Researcher: An arginine projects from a helix at this site, beside a strand edge and a hydrophobic patch. The target is an NAD(P)-binding protein from Fusarium falciforme, paired with a 65-residue minibinder.

Target: MASFSNNVIAITGAASGMGFEIAKILIVKGAALSPADVQGTALESAAVELRKLGGPDAVVLTTRVNIIVRSDVDAWIQTTVSKLGGLHRAVNLEGVIDDNMGAMNLDAQDDSGYDSVMDVNVRGVWNCMRAQLRHVQPGASIVNASSAAGLIGFAGGAAYTASKHAVSGLTRSTAKEFGLKNIRVNAVAP

Starting binder: DDDDIVKIKIIYPNKNGQVDEDDDIYAYVDKKNVEEIMIKLILISLESSPEDIKSDLLKYLKSLQ

Co-folded model of the target and the binder:
């Protein structure tokens, strides 16, 4: 049960959904958590529950982070390391789909949907991985959320498809770079 | 229906950091269970040692079939 004792784990998208569910499991397993989300109020509410589940020794350091802003991400990871003593694992779950997903062919779309998904799904993940990889301990593991759209194409989903292929590519490239340093990078693509 | 079955794939490097698409790990799962299975796959990927991670992932995926 204490399989994550003394592990400092960074999680994006931690205020809700799958990120919150994963954070709840990890705090029960003894992890020190550095959860991040752009939704600051929801994140603080999630942290109250995490501290309750983890008990009196629970370590939860919340940071409001917009992952598309490099300085937010760099500060988040620097604070995680300085206050929690290191960084051992990371889970990068933040992602969006564009409003017109499944509805329009590429030639009918404007740039706003493309910009949105590329900024969050690619630039955001890039910012997080870069900061995390500069600070992780040997033996570390980073897990990214990709998608079936990161492996194959979907009509009506060109921007999202492109963004998730980029996440898959970042995963494969950094796995080759850091694997010889005993740092694992993987992705789950549902 | 068969439309309720989706493929989940794990981009998995081998233990030396080499990545080959043929080495990726996958399963076909009921659409209703995708989030639960994704959570478990993420947890296994975080927990397992480099030596055990492939076998742990495959063992879990086989248990779904």
């Amino acid at each position: 049960m204490a399989s994550f004792s003394n592990n400092v784990i960074a999680i994006t998208g931690a205020a809700s959904g799958m990120g919150f569910e994963i954070a709840k499991i990890l705090i029960v397993k003894g992890a020190a958590l550095s959860p991040a989300d752009v939704q600051g109020t929801a994140l603080e509410s999630a942290a109250v529950e995490l501290r309750k589940l983890g008990g009196p020794d629970a370590v939860v350091l919340t940071t409001r982070v917009n992952i598309i802003v490099r300085s937010d991400v760099d500060a988040w990871i620097q604070t995680t390391v300085s206050k929690l003593g290191g960084l051992h694992r990371a889970v990068n779950l933040e992602g969006v789909i564009d409003d017109n997903m499944g509805a329009m062919n590429l030639d009918a779309q404007d740039d706003s949907g493309y910009d949105s998904v590329m900024d969050v799904n690619v630039r955001g993940v890039w910012n997080c991985m870069r900061a995390q990889l500069r600070h992780v301990q040997p033996g570390a593991s980073i897990v990214n959320a990709s998608s079936a759209a990161g492996l194959i194409g979907f009509a009506g989903g060109a921007a999202y498809t492109a963004s998730k292929h980029a996440v898959s590519g970042l995963t494969r490239s950094t796995a080759k770079e850091f694997g010889l340093k005993n740092i694992r990078v993987n992705a789950v693509a549902p | 229906d068969d439309d309720d079955i989706v493929k989940i794939k794990i981009i998995y490097p081998n233990k030396n950091g080499q990545v080959d698409e043929d080495d990726d790990i996958y399963a076909y799962v009921d659409k209703k269970n995708v989030e639960e299975i994704m959570i478990k796959l993420i947890l296994i990927s975080l927990e397992s040692s480099p030596e055990d991670i492939k076998s742990d992932l495959l063992k879990y995926l086989k248990s779904l079939q």

Modeller: That is target R172, which forms a salt bridge with binder D24. The binder's first strand pairs with target A187 and A189, and its first helix covers the patch. Every structure and binding effect here, however plausible, is computed rather than measured.

Researcher: Binder G17 makes a backbone hydrogen bond with target K176, and binder L43 rests against target I25 and L26. What happens to affinity with G17->Y/L43->W?

Modeller: Predicted affinity falls sharply, and the binder has no reliable placement. Tyrosine may strain the loop or tryptophan crowd the helix; this mutant can't separate them.

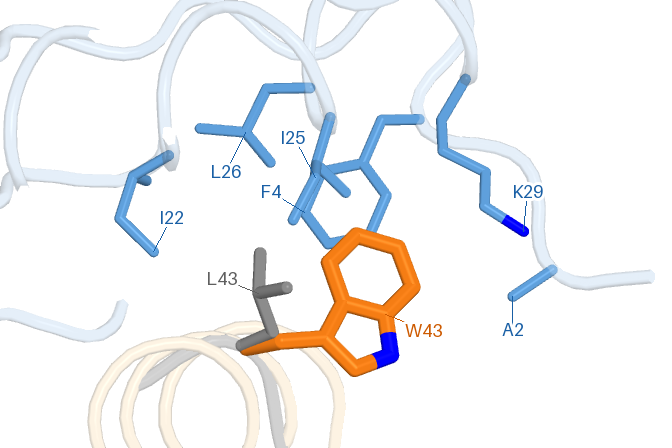
L43->W near target I25 and L26, with the old side chain gray, the new one orange and target residues blue. Each close-up shows one of several predicted models, with close polar atoms joined by dashes; only those that persist from model to model count as bonds in the text.

Researcher: In the binder's first helix, the S45 backbone hydrogen-bonds to target S141 and R184. Is S45->K better, worse or equivalent?

Modeller: A far worse predicted binder, with no dependable pose. Lysine probably pushes a charge against a largely nonpolar strand surface.

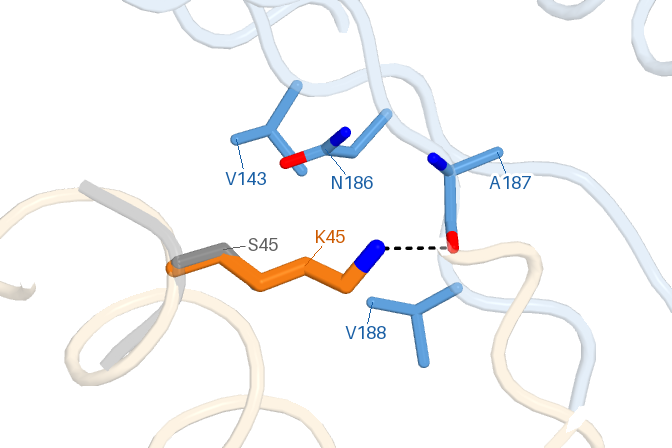
S45->K beside target V143, N186 and V188.

Researcher: Binder strand residue I8 touches target P190, and helix residue I39 touches target M18 and I22. What is I8->V/I39->T likely to do to binding?

Modeller: Likely diminish it. V8 still reaches P190, but T39 loses M18, suggesting that smaller side chains cover the patch less well.

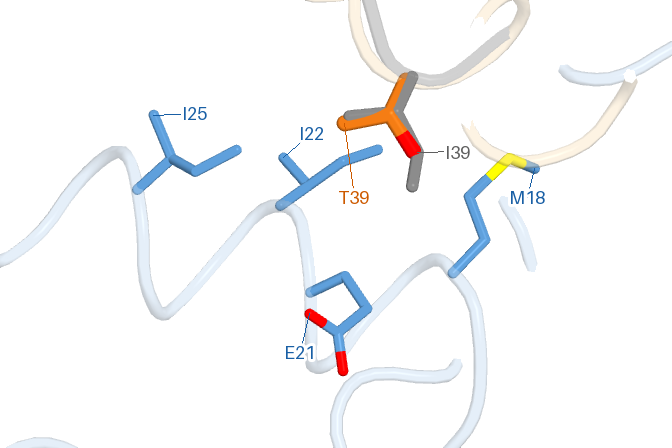
I39->T near target M18 and I22.

Researcher: Binder I53, in the second helix, only grazes target R184 and N186. What happens to binding when I53->L joins the lysine change, as S45->K/I53->L?

Modeller: It likely goes down. The pose is again uncertain, so leucine doesn't appear to rescue the lysine.

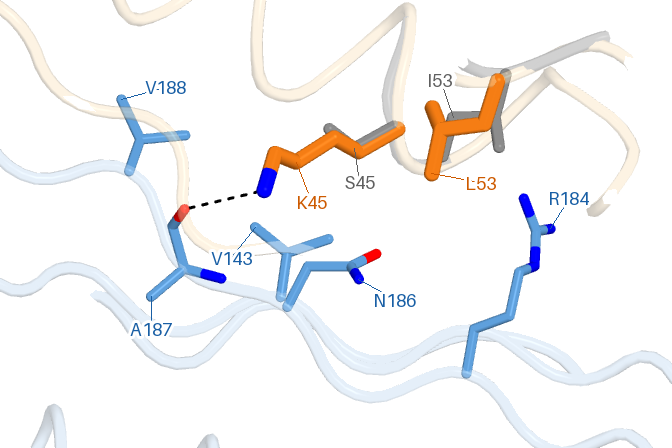
S45->K/I53->L with target V143, R184 and N186.

Researcher: Binder loop residue V19 lies against target R172 and K176, and helix residue M38 against target M18, A145, V188 and P190. Would skipping V19->D/M38->Y mean missing a better binder?

Modeller: No, predicted binding declines. D19 gains a salt bridge with R172, while Y38 hydrogen-bonds to the V188 backbone but loses A145. The new polar bonds may not repay the cost of shedding water.

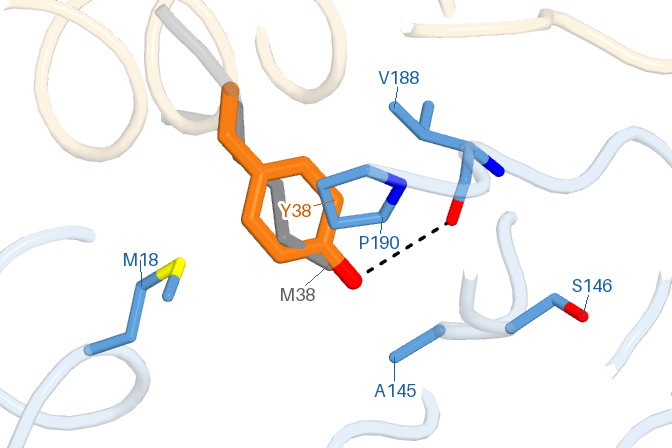
M38->Y among target M18, A145, V188 and P190.

Researcher: Back to binder S45 and its backbone bonds. How does affinity respond to S45->T?

Modeller: It holds steady in the prediction. Threonine keeps both bonds and adds contact with target V143 and N186, apparently too little to matter. The starting binder remains the working design.

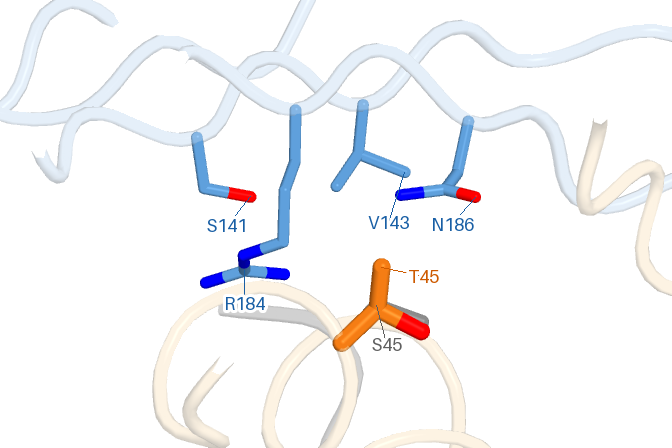
S45->T near target S141, V143, R184 and N186.

Researcher: And S45->M at the same spot: better, worse or equivalent?

Modeller: A better predicted binder, and now the working design. M45 keeps the bond to target S141, loses the one to R184, and lies against V143 and N186. Threonine touches those too, so I infer that a longer, uncharged chain fills the space better, without lysine's penalty.

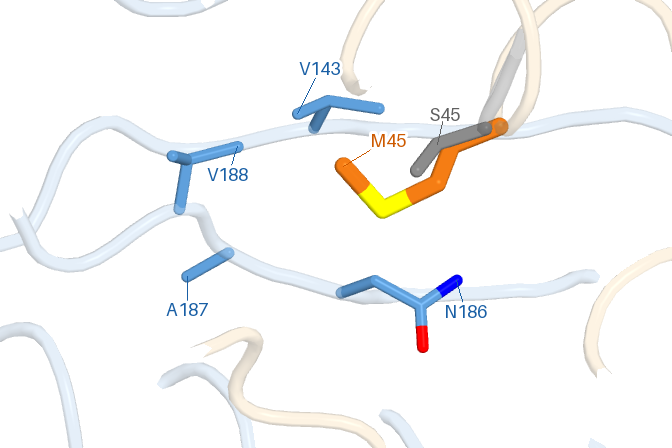
S45->M against target V143, N186 and V188.

Researcher: Binder K9 touches target L151 and pairs with the A189 backbone, while loop residue N16 brushes target L180. What should K9->H/N16->Y do to binding?

Modeller: Likely enhance it, so both carry forward. H9 keeps lysine's contacts, and Y16 settles against L180. That added packing could help, as could less positive charge near target R172, but neither change is isolated.

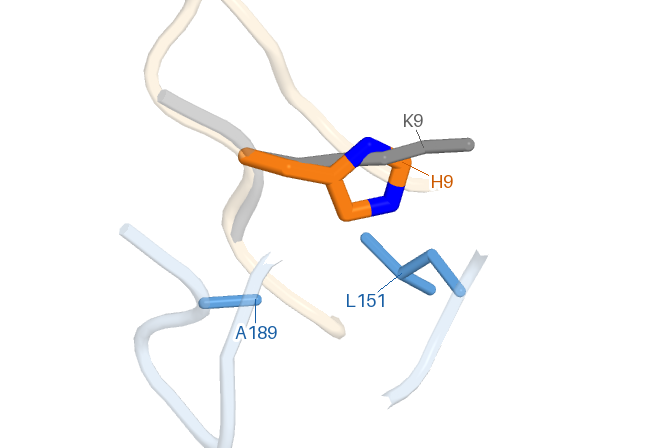
K9->H beside target L151 and A189.

Researcher: In the binder loop, Q18 hardly meets target K176, while D22 forms salt bridges with target R172 and K176. What happens in the Q18->F/D22->E mutant?

Modeller: Binding likely goes down. Neither new residue holds a steady target contact. Glutamate keeps the charge, so the bridges may depend on aspartate's shorter reach, unless phenylalanine disturbs the loop.

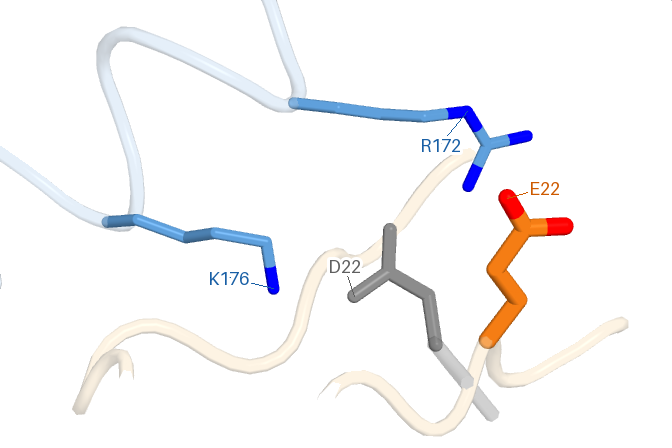
D22->E near target R172 and K176.

Researcher: Binder loop residue Y12 rests on target R184 and N186, and binder K15 on target G179. Would I miss a better binder by dropping Y12->Q/K15->F?

Modeller: No, it is expected to bind less well. F15 still meets G179, but Q12 leaves R184 and scarcely reaches N186. Losing the ring's broad surface is a plausible cause.

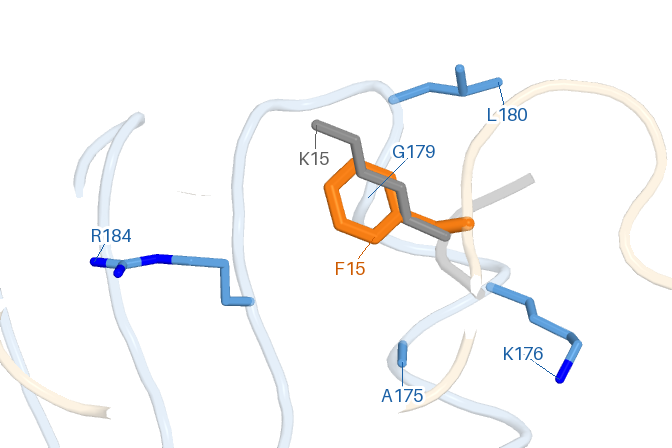
K15->F near target K176, G179 and L180.

Researcher: K15->F/D22->K changes that same binder lysine and the bridging aspartate. What happens to affinity?

Modeller: Computed affinity falls. F15 stays on target G179, while K22 has no lasting contact. A positive charge should be unwelcome beside target R172 and K176, though F15 may share the blame.

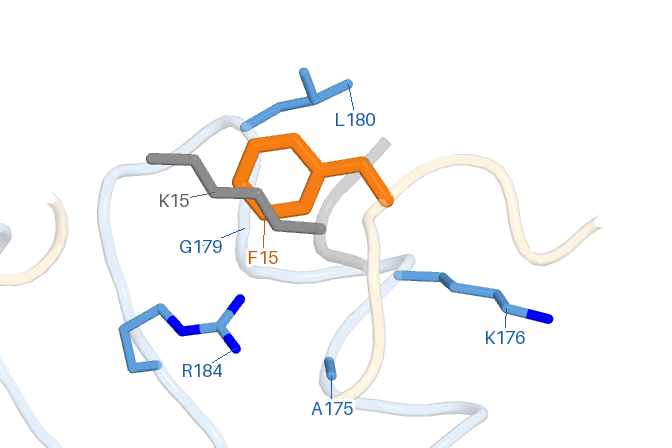
K15->F with target A175, G179 and R184.

Researcher: Binder I39 covers target M18 and I22, and binder E47 hydrogen-bonds to target S3 and touches F4. How do you rate I39->W/E47->T?

Modeller: A worse predicted binder. W39 additionally reaches target I25, but T47 loses the S3 bond, and binder L46 slips off target F4 and L26. The bulky ring may displace the helix.

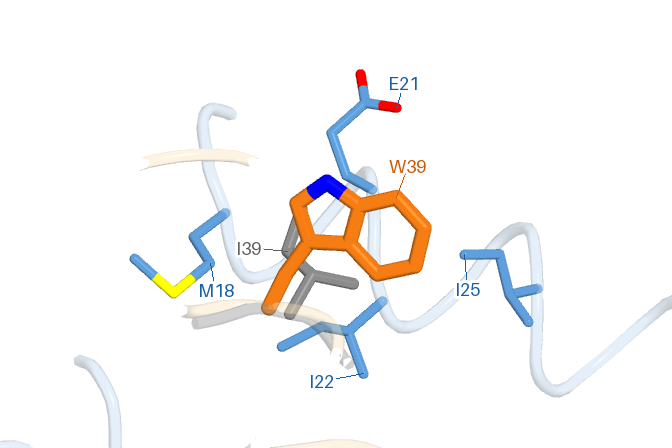
I39->W against target M18, I22 and I25.

Researcher: D22->N/E47->K replaces the binder acids facing target R172 and K176, and target S3 and F4. What is the likely effect?

Modeller: It likely diminishes binding. N22 loses steady contact. K47 touches target A2 and F4 and bonds to the S3 backbone, but sits near target R89. Lost salt bridges and charge repulsion could both contribute.

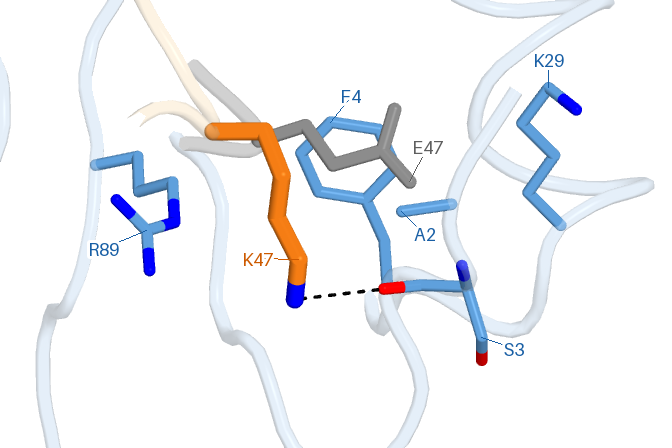
E47->K near target S3, F4 and R89.

Researcher: Binder P13, just past the strand, contacts target T171, R172 and A175, with a backbone bond to R184. What happens to binding with P13->Q?

Modeller: It likely goes up, making this the working design. Q13 stays against A175 and hydrogen-bonds to its backbone, while its own backbone now bonds to target N186. Unlike proline, glutamine has a backbone NH and a polar side chain, which probably suit this strand edge.

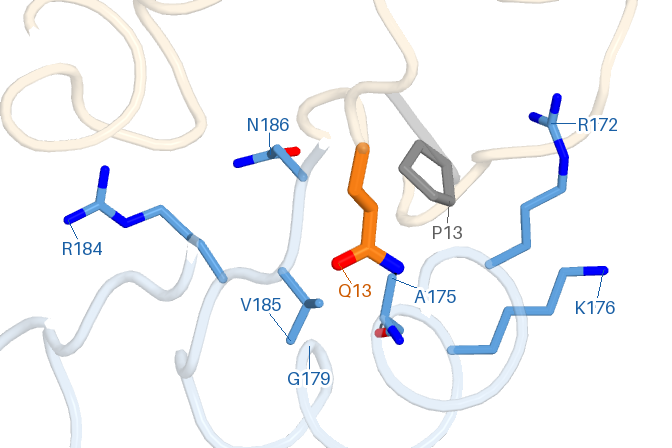
P13->Q near target A175, R184 and N186.

Researcher: Binder L46 nestles among target F4, L26, R89, V91 and V143, with a backbone bond to R89. Would omitting L46->R lose a better binder?

Modeller: No, modelled binding declines. R46 touches target I9 and adds a backbone bond to R184, but gives up F4, L26, V91 and V143. It also brings its charge near R89, so this pocket seems to prefer a nonpolar occupant.

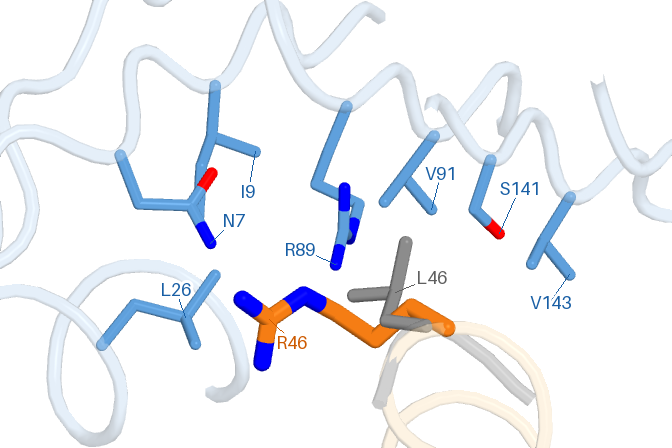
L46->R among target L26, R89, V91 and V143.

Researcher: Which design is best overall?

Modeller: The one carrying K9->H/P13->Q/N16->Y/S45->M. It is predicted to bind far better than the start, with a confidently modelled interface, although Y16 is no longer among its clear contacts.

Final binder: DDDDIVKIHIIYQNKYGQVDEDDDIYAYVDKKNVEEIMIKLILIMLESSPEDIKSDLLKYLKSLQ

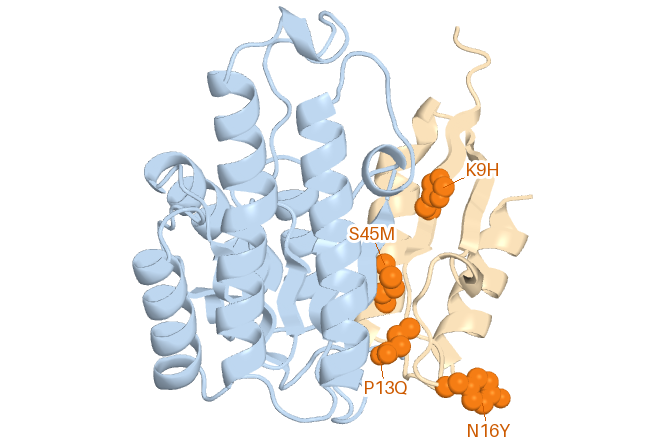
The final complex, with the target pale blue, the binder pale orange and side chains that differ from the start as orange spheres.

Researcher: So what does this target want from a binder?

Modeller: The predictions favor a nonpolar helix face, with binder M38, I39, I42, L43 and L46 covering target M18, I22, L26, V91 and V188. Binder position 45 does best with methionine, long and uncharged, against target V143 and N186. Binder H9 and I11 pair with the target strand, followed by tyrosine at 12 and a hydrogen-bonding glutamine at 13. Loop acids complement target R172 and K176, through binder D24 and D20 in the final model.

They disfavor positive charge at binder positions 45 and 46. More tentatively, since those changes came in pairs, they argue against replacing binder Y12, D22 or E47, shrinking I39, or putting large aromatic rings at 38, 39 or 43.